# Fitting a minibinder to the strands of Slr1122

How does a small protein cover greasy side chains while satisfying the charges and backbone groups around them? That is the problem at this site on Slr1122 from Synechocystis, where strands bearing valine, isoleucine and aromatic residues lie among glutamate-rich loops. All structures and binding outcomes here come from computer prediction, not experiment.

The target sequence, possibly one domain of the protein: MADSELQPRQHPISPPSHPKQFRAIGVVYGRYYASEESTQRGVLVTETGDIVEAVLLGKTFSLFKRHANLEDPHFWVVYPRLRDKDDHLHFQLAGLWEPENLGPGLTSASSPSPLASPEKERPYFSIRGEVVFVSQARENIVVKVRQSPKPPSKRPLFFKVKISGVLKDAEGEICRRPLRRFWDIEATLQNNELVLENATDLGPLQRRSSPAKPTAKTLPKTKTNGSKPVKKSAISSPKSAPVKRRLF

The starting 65-residue binder: NDEVDIDEVLDEVLKNAPPRERRRLKRNIKEQLRNYKFKYKLLKRIIKHLVKVFRRQMRRRRRRR

Predicted structure:
Amino acid sequence: MADSELQPRQHPISPPSHPKQFRAIGVVYGRYYASEESTQRGVLVTETGDIVEAVLLGKTFSLFKRHANLEDPHFWVVYPRLRDKDDHLHFQLAGLWEPENLGPGLTSASSPSPLASPEKERPYFSIRGEVVFVSQARENIVVKVRQSPKPPSKRPLFFKVKISGVLKDAEGEICRRPLRRFWDIEATLQNNELVLENATDLGPLQRRSSPAKPTAKTLPKTKTNGSKPVKKSAISSPKSAPVKRRLF
Amino acid sequence: NDEVDIDEVLDEVLKNAPPRERRRLKRNIKEQLRNYKFKYKLLKRIIKHLVKVFRRQMRRRRRRR
Repeated sequence: MADSELQPRQHPISPPSHPKQFRAIGVVYGRYYASEESTQRGVLVTETGDIVEAVLLGKTFSLFKRHANLEDPHFWVVYPRLRDKDDHLHFQLAGLWEPENLGPGLTSASSPSPLASPEKERPYFSIRGEVVFVSQARENIVVKVRQSPKPPSKRPLFFKVKISGVLKDAEGEICRRPLRRFWDIEATLQNNELVLENATDLGPLQRRSSPAKPTAKTLPKTKTNGSKPVKKSAISSPKSAPVKRRLF
Repeated sequence: NDEVDIDEVLDEVLKNAPPRERRRLKRNIKEQLRNYKFKYKLLKRIIKHLVKVFRRQMRRRRRRR
């Protein structure tokens, strides 16, 4: 409460609120063209000519009614999603980012140059979640992202995001074991696809919130004396791969 | 049925473009729109947008020379 005059936000995407925060969010400079059937469904067309199907979320629809000419170019805050039937990318338009309206020092003149910002031509996406599929030969990555529950349900929701690229380790080599780990991925938009620019492995997915309180009451404690590889007791059973195979 | 002929819309939007530019823009825009089905008014607005994008890209390539 000591800072009653908050500084205008200089970046449209906040830093993560904790090390393994799930998210899938981007900033895209472009124009929204509504369909003839519905103001809330249409396409976003970018400065590079990408055309992505889009829907206006309810908060963004209120902006449309208020003052925004949506066919003017804007920095759009978008949630990237894949259609279940065909894995085509679409955007949920979550809001506008208006850097021209930031405080003093952001404009060198009263009329900012439309060519001054590289963000107008380089969409930026932050994708943070579990990598659940990789084909290095096809340069295809699928990330599973947790979404807040929609009331009245308290169960988390998940969705997938597809990214073109190759996951590499900290030494720049192709990552050998990328799956079921939490990744922090930066991507851009090219040819209607998300394309990897950077990726950082942030470790195992199911990290306990408190290392001091394991749920030891449900398992015999003798398995933790020493590094007994307890996977051997379950996985080394005579049918160490009884399930198969299911597919994707 | 109700499908819009993209070539008719392109010809209308590009009627005053020089022939070489018109041919290049039509080819690029048809490729960009190959997987979409838009009604007339929306298609025309998107095509006008794409024309501006491709013209800007061509001017930038000339400046680099």

The binder meets the site with its second helix, a short strand and its third helix. Substitutions are always in the binder, and each design is compared with the parent sequence, the best one so far.

## The binder's strand and third helix

What would you expect F38L, L42H and L50F together to do to binding? They are predicted to weaken it greatly, leaving no reliable pose. In the parent, strand residue Phe38 covers target Val43, while helix residues Leu42 and Leu50 lie against target Tyr33 and Ile51. Shrinking one, making another polar and enlarging the third probably spoils the hydrophobic fit, though none can be blamed individually.

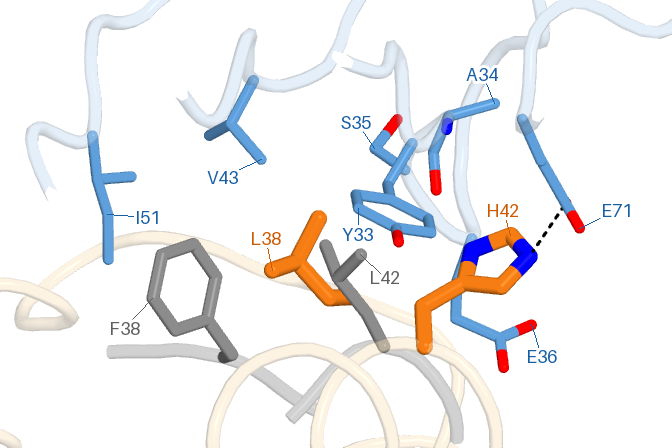
L42H and F38L near target Tyr33, Glu36 and Val43, with old side chains gray, new ones orange and target residues blue. Only one of the repeated predictions is pictured each time, with dashes for its possible hydrogen bonds; the text follows the consensus of the predictions, so the two can differ.

Judge the Y36E, R45S, I46T design: does binding drop? Yes, steeply in the prediction, and no dependable complex emerges. Binder Tyr36 and Ile46 normally cover target Ile51 and Val43, and binder Arg45 pairs with target Glu71. Smaller, polar replacements plausibly forfeit both the cover and the charge pair.

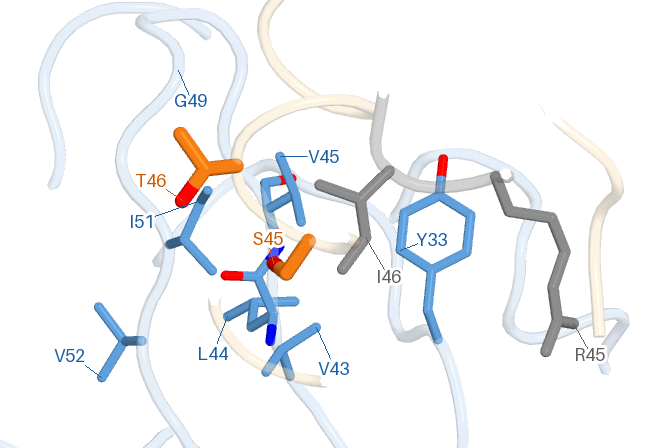
I46T and R45S, laid onto the parent's pose, near target Tyr33, Val43 and Ile51.

Does a design with R45H, Q57R and R60N, all in the third helix, bind better or worse? Far worse, by prediction. Binder His45 still touches target Tyr33 but has no salt bridge to target Glu71, and Asn60 gives up the one to target Glu121. Binder Arg57 gains a hydrogen bond to the backbone of target Thr48, apparently too little to offset two lost charge pairs.

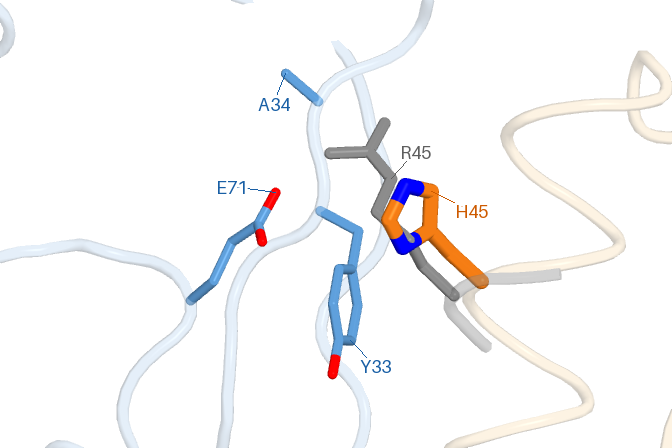
R45H beside target Tyr33, Ala34 and Glu71.

What is the net effect of R24E, N35R and H49D? A predicted gain in binding, and this design becomes the parent sequence. Binder Asp49 keeps histidine's hydrogen bond to target Tyr33 and adds a salt bridge to target Arg31, which histidine merely lay against. In the binder's loop, Asn35 had no lasting contact, whereas Arg35 rests on target His88 and pairs its backbone with target Arg246. Position 24 stays off the interface, so the other two are the likelier contributors.

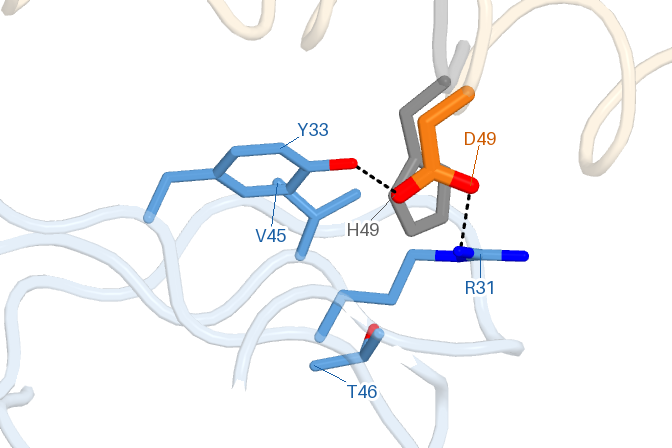
H49D among target Arg31, Tyr33, Val45 and Thr46.

## The binder's loops and their neighbors

True or false: the N1S design binds less tightly than the parent sequence. False; computed binding is roughly equal, and the parent stays. Neither asparagine nor serine at the binder's tip holds on to the target.

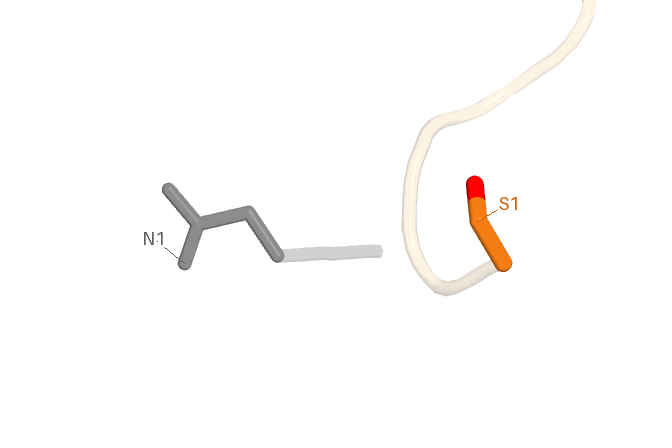
N1S, with the old binder laid onto the new pose and no target residue close enough to draw.

What should F38Y, D49P and R60K do to binding? The prediction is a severe weakening, with the binder in a different pose. Binder Tyr38 loses phenylalanine's contacts with target Val43 and Phe248, and Lys60 misses target Glu121. Binder Pro49 leaves target Arg31 and Tyr33 for Val43 and Glu53. Proline lacks a backbone NH and may distort the helix, but it is not tested alone.

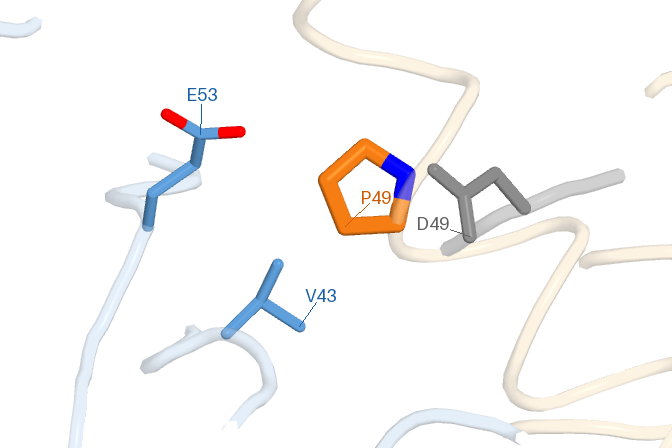
D49P near target Val43 and Glu53, with the old binder laid onto the new pose.

Consider the reversion R35N: does binding fall? Yes, it is predicted to fall. Binder Asn35 still touches target His88, but the backbone pairing with target Arg246 disappears, as does binder Gln32's hydrogen bond to target Asn192. This single substitution supports a contribution from Arg35, whose long side chain may steady the loop for pairing.

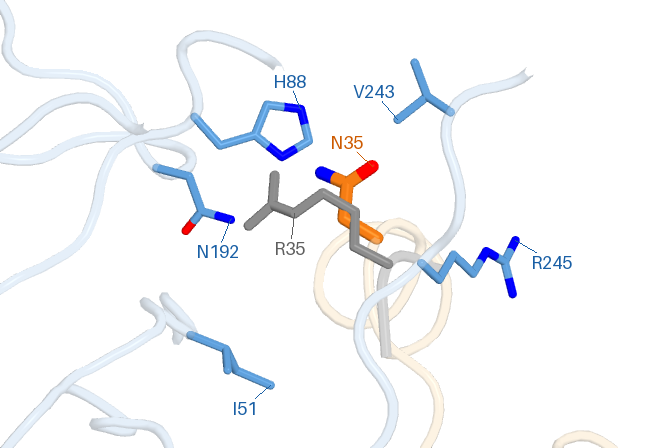
R35N near target Ile51, His88, Asn192 and Val243.

Is Y36F, in the binder's strand, better or worse than the parent sequence? Better; modelled binding improves, and Phe36 is carried forward. Both rings cover target Val43, Ile51 and Phe248. Tyrosine's hydrogen bonds to the target backbone at Ile51 and Glu53 go, while Phe36 bonds through its own backbone to target Arg245. Binder Arg35 also reaches target Asn192, and binder Arg60 reaches target Glu47. Removing the hydroxyl may let the ring settle more comfortably in its nonpolar surroundings.

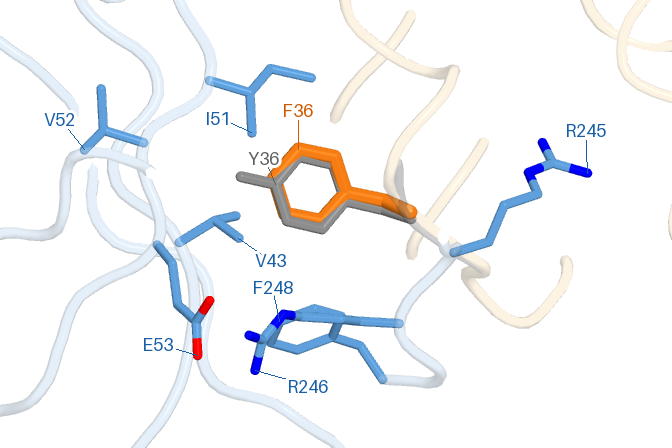
Y36F among target Val43, Ile51, Glu53, Arg245 and Phe248.

## The charged faces of the helices

What is the net effect of R34K, K52R and V53I? Essentially none is predicted, so the parent stays. In the second helix, binder Lys34 loses arginine's contact with target Val243. In the third, Ile53 adds target Gly49 to its contact with Glu47, and Arg52 forms a new salt bridge to target Glu47 while approaching positively charged target Arg31. Gains and losses may cancel.

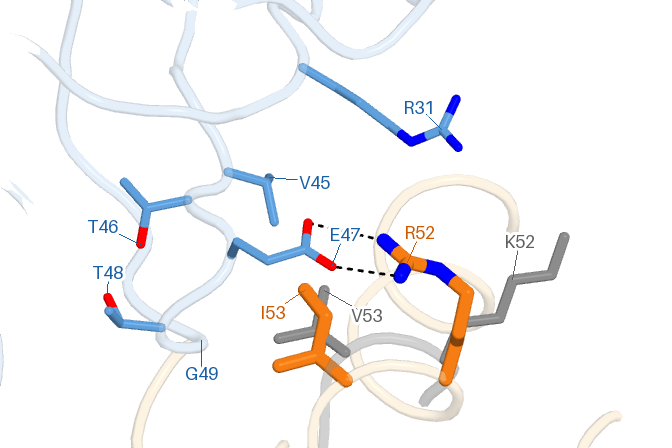
V53I and K52R near target Arg31, Glu47 and Gly49.

True or false: K52R alone loosens binding. False; predicted binding is about level, and the substitution is not kept. Binder Lys52 has no persistent partner, whereas arginine again sits between target Glu47 and Arg31. Binder Asp49 also ends up near target Glu47, so like-charge repulsion plausibly offsets the new salt bridge.

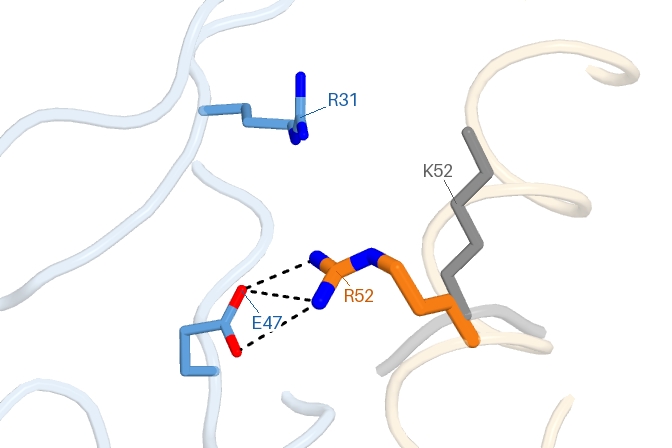
K52R beside target Arg31 and Glu47.

How would you expect R34F, F36E and R60T to affect binding? They are predicted to weaken it drastically, with no trustworthy pose. Binder Glu36 would put a charge where the ring covers target Val43, Ile51 and Phe248. Threonine cannot replace binder Arg60's salt bridge to target Glu47, and Phe34 replaces an arginine resting on target Val243. Both designs carrying Glu36 fare badly, although each has other substitutions.

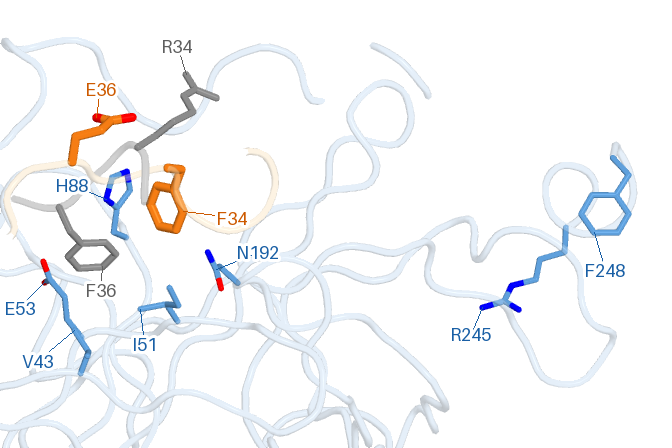
F36E and R34F near target Val43, Ile51, His88 and Phe248.

Judge R34K, R45K and D49N together: does binding drop? Yes, the prediction has it dropping. Binder Lys45 preserves the salt bridge to target Glu71, while Lys34 again loses target Val243. Neutral Asn49 keeps the hydrogen bond to target Tyr33 but not the salt bridge to target Arg31. Binder Gln32 also loses bonds to target Asp50 and Ile51.

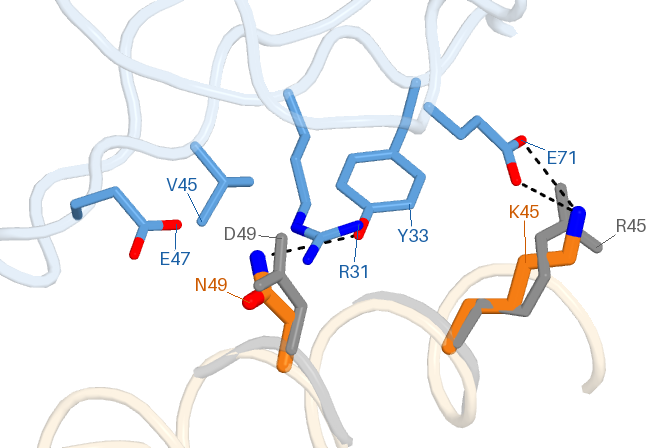
D49N and R45K near target Arg31, Tyr33 and Glu71.

Does R45K by itself bind better or worse? Neither; computed binding is about the same, and Arg45 stays. Lysine maintains the pair with target Glu71 and lies against target Tyr33, so either positive side chain seems to serve. Since R34K also appears in a design that holds steady, D49N is the likeliest cause of the preceding loss, though it is not isolated.

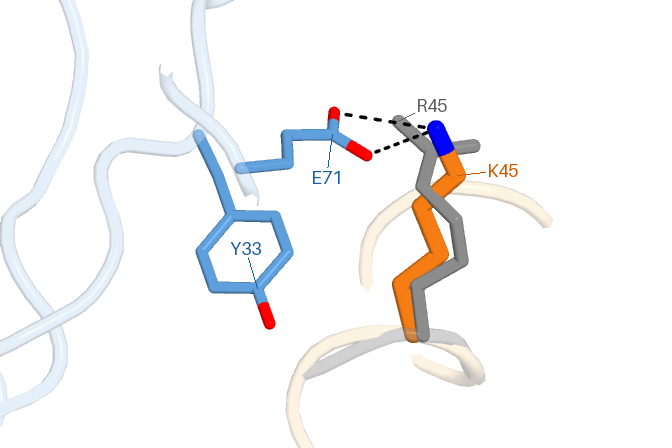
R45K beside target Tyr33 and Glu71.

## Around the binder's strand

What is the net effect of Q32T, R35M and F36M? A large predicted loss, without a convincing pose. In the parent, binder Gln32 and Arg35 hydrogen-bond to target Asn192 and the backbone of Ile51, and Gln32 also bonds to target Asp50. Threonine is shorter than glutamine, methionine lacks arginine's donors, and Met36 offers no flat ring. Any of these could matter.

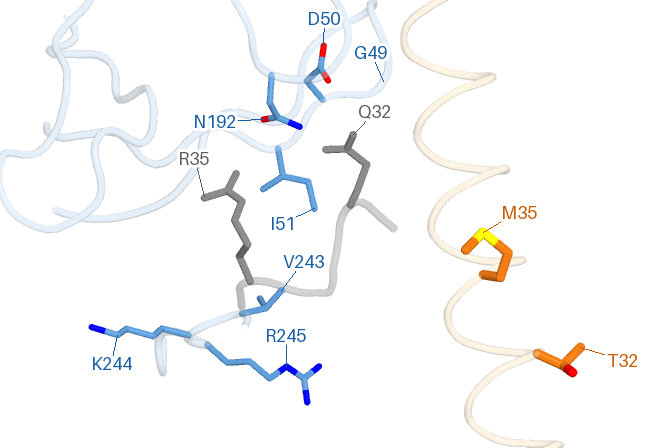
R35M and Q32T, laid onto the parent's pose, near target Asp50, Ile51 and Asn192.

True or false: the F36W design binds less tightly than the parent sequence. True, according to the prediction. Tryptophan retains target Val43, Ile51 and Phe248 and extends to Val52 and Glu53, but the backbone bond to target Arg245 disappears. Binder Gln32 also loses its bonds to target Asp50 and Ile51. The larger ring seems to gain surface by displacing nearby hydrogen bonds.

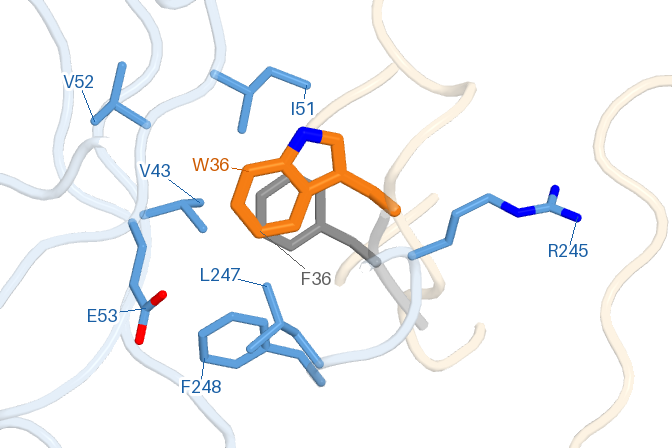
F36W among target Val43, Ile51, Val52, Glu53 and Phe248.

What would you anticipate from Q32N, K37R and R45M? Weaker predicted binding. The shorter binder Asn32 trades glutamine's network for a hydrogen bond to the backbone of target Gly49. Binder Arg37 keeps its backbone pairing with target Phe248 but loses that with Arg246, and uncharged Met45 touches target Tyr33 without bridging to Glu71. Each gives something up, so the blame cannot be apportioned.

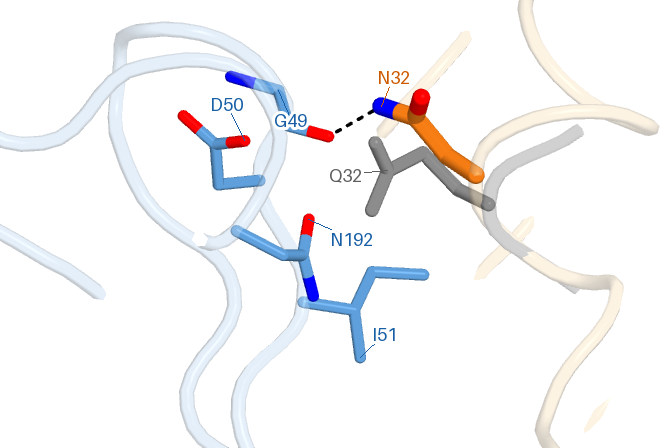
Q32N near target Gly49, Asp50, Ile51 and Asn192.

Consider K39L, in the loop after the binder's strand: does binding decline? Yes, the computed decline is sharp, and no reliable pose remains. Binder Lys39 lies against target Glu36 and forms a salt bridge with it, which leucine cannot do. That pair may anchor the loop, although one lost contact does not fully explain so large an effect.

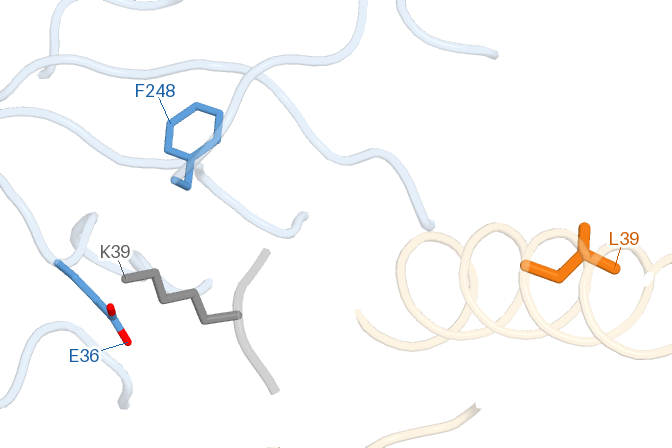
K39L, laid onto the parent's pose, near target Glu36 and Phe248.

## The whole interface

The best design carries R24E, N35R, Y36F and H49D. It is predicted to bind far better than the starting binder, with a confidently modelled interface.

Its sequence: NDEVDIDEVLDEVLKNAPPRERRELKRNIKEQLRRFKFKYKLLKRIIKDLVKVFRRQMRRRRRRR

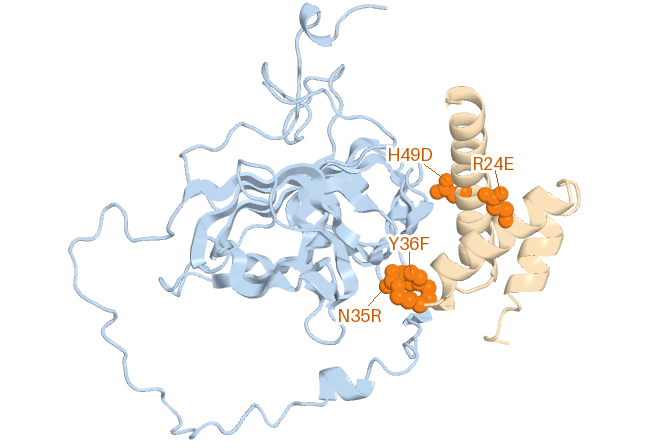
The final complex, with the target pale blue, the binder pale orange and side chains that differ from the start as orange spheres.

The predictions favor a hydrophobic center over target Val43, Ile51 and Phe248, with phenylalanine at binder position 36 in preference to tyrosine or tryptophan. Binder Phe38, Leu42, Ile46 and Leu50 complete the nonpolar face, though they are tested only in combinations. Alongside, binder Arg35 and Lys37 pair with the target backbone at Arg246 and Phe248, and Gln32 reaches target Asp50 and Asn192.

Around that center, the predictions favor matched charges: binder Lys39 for target Glu36, arginine or lysine at 45 for target Glu71 and, less directly supported, Asp49 for target Arg31 and Arg60 for target Glu47. They argue against removing these charges, putting polar groups in the hydrophobic center or placing proline in the third helix, and they show no benefit from a new salt bridge that brings a like charge close.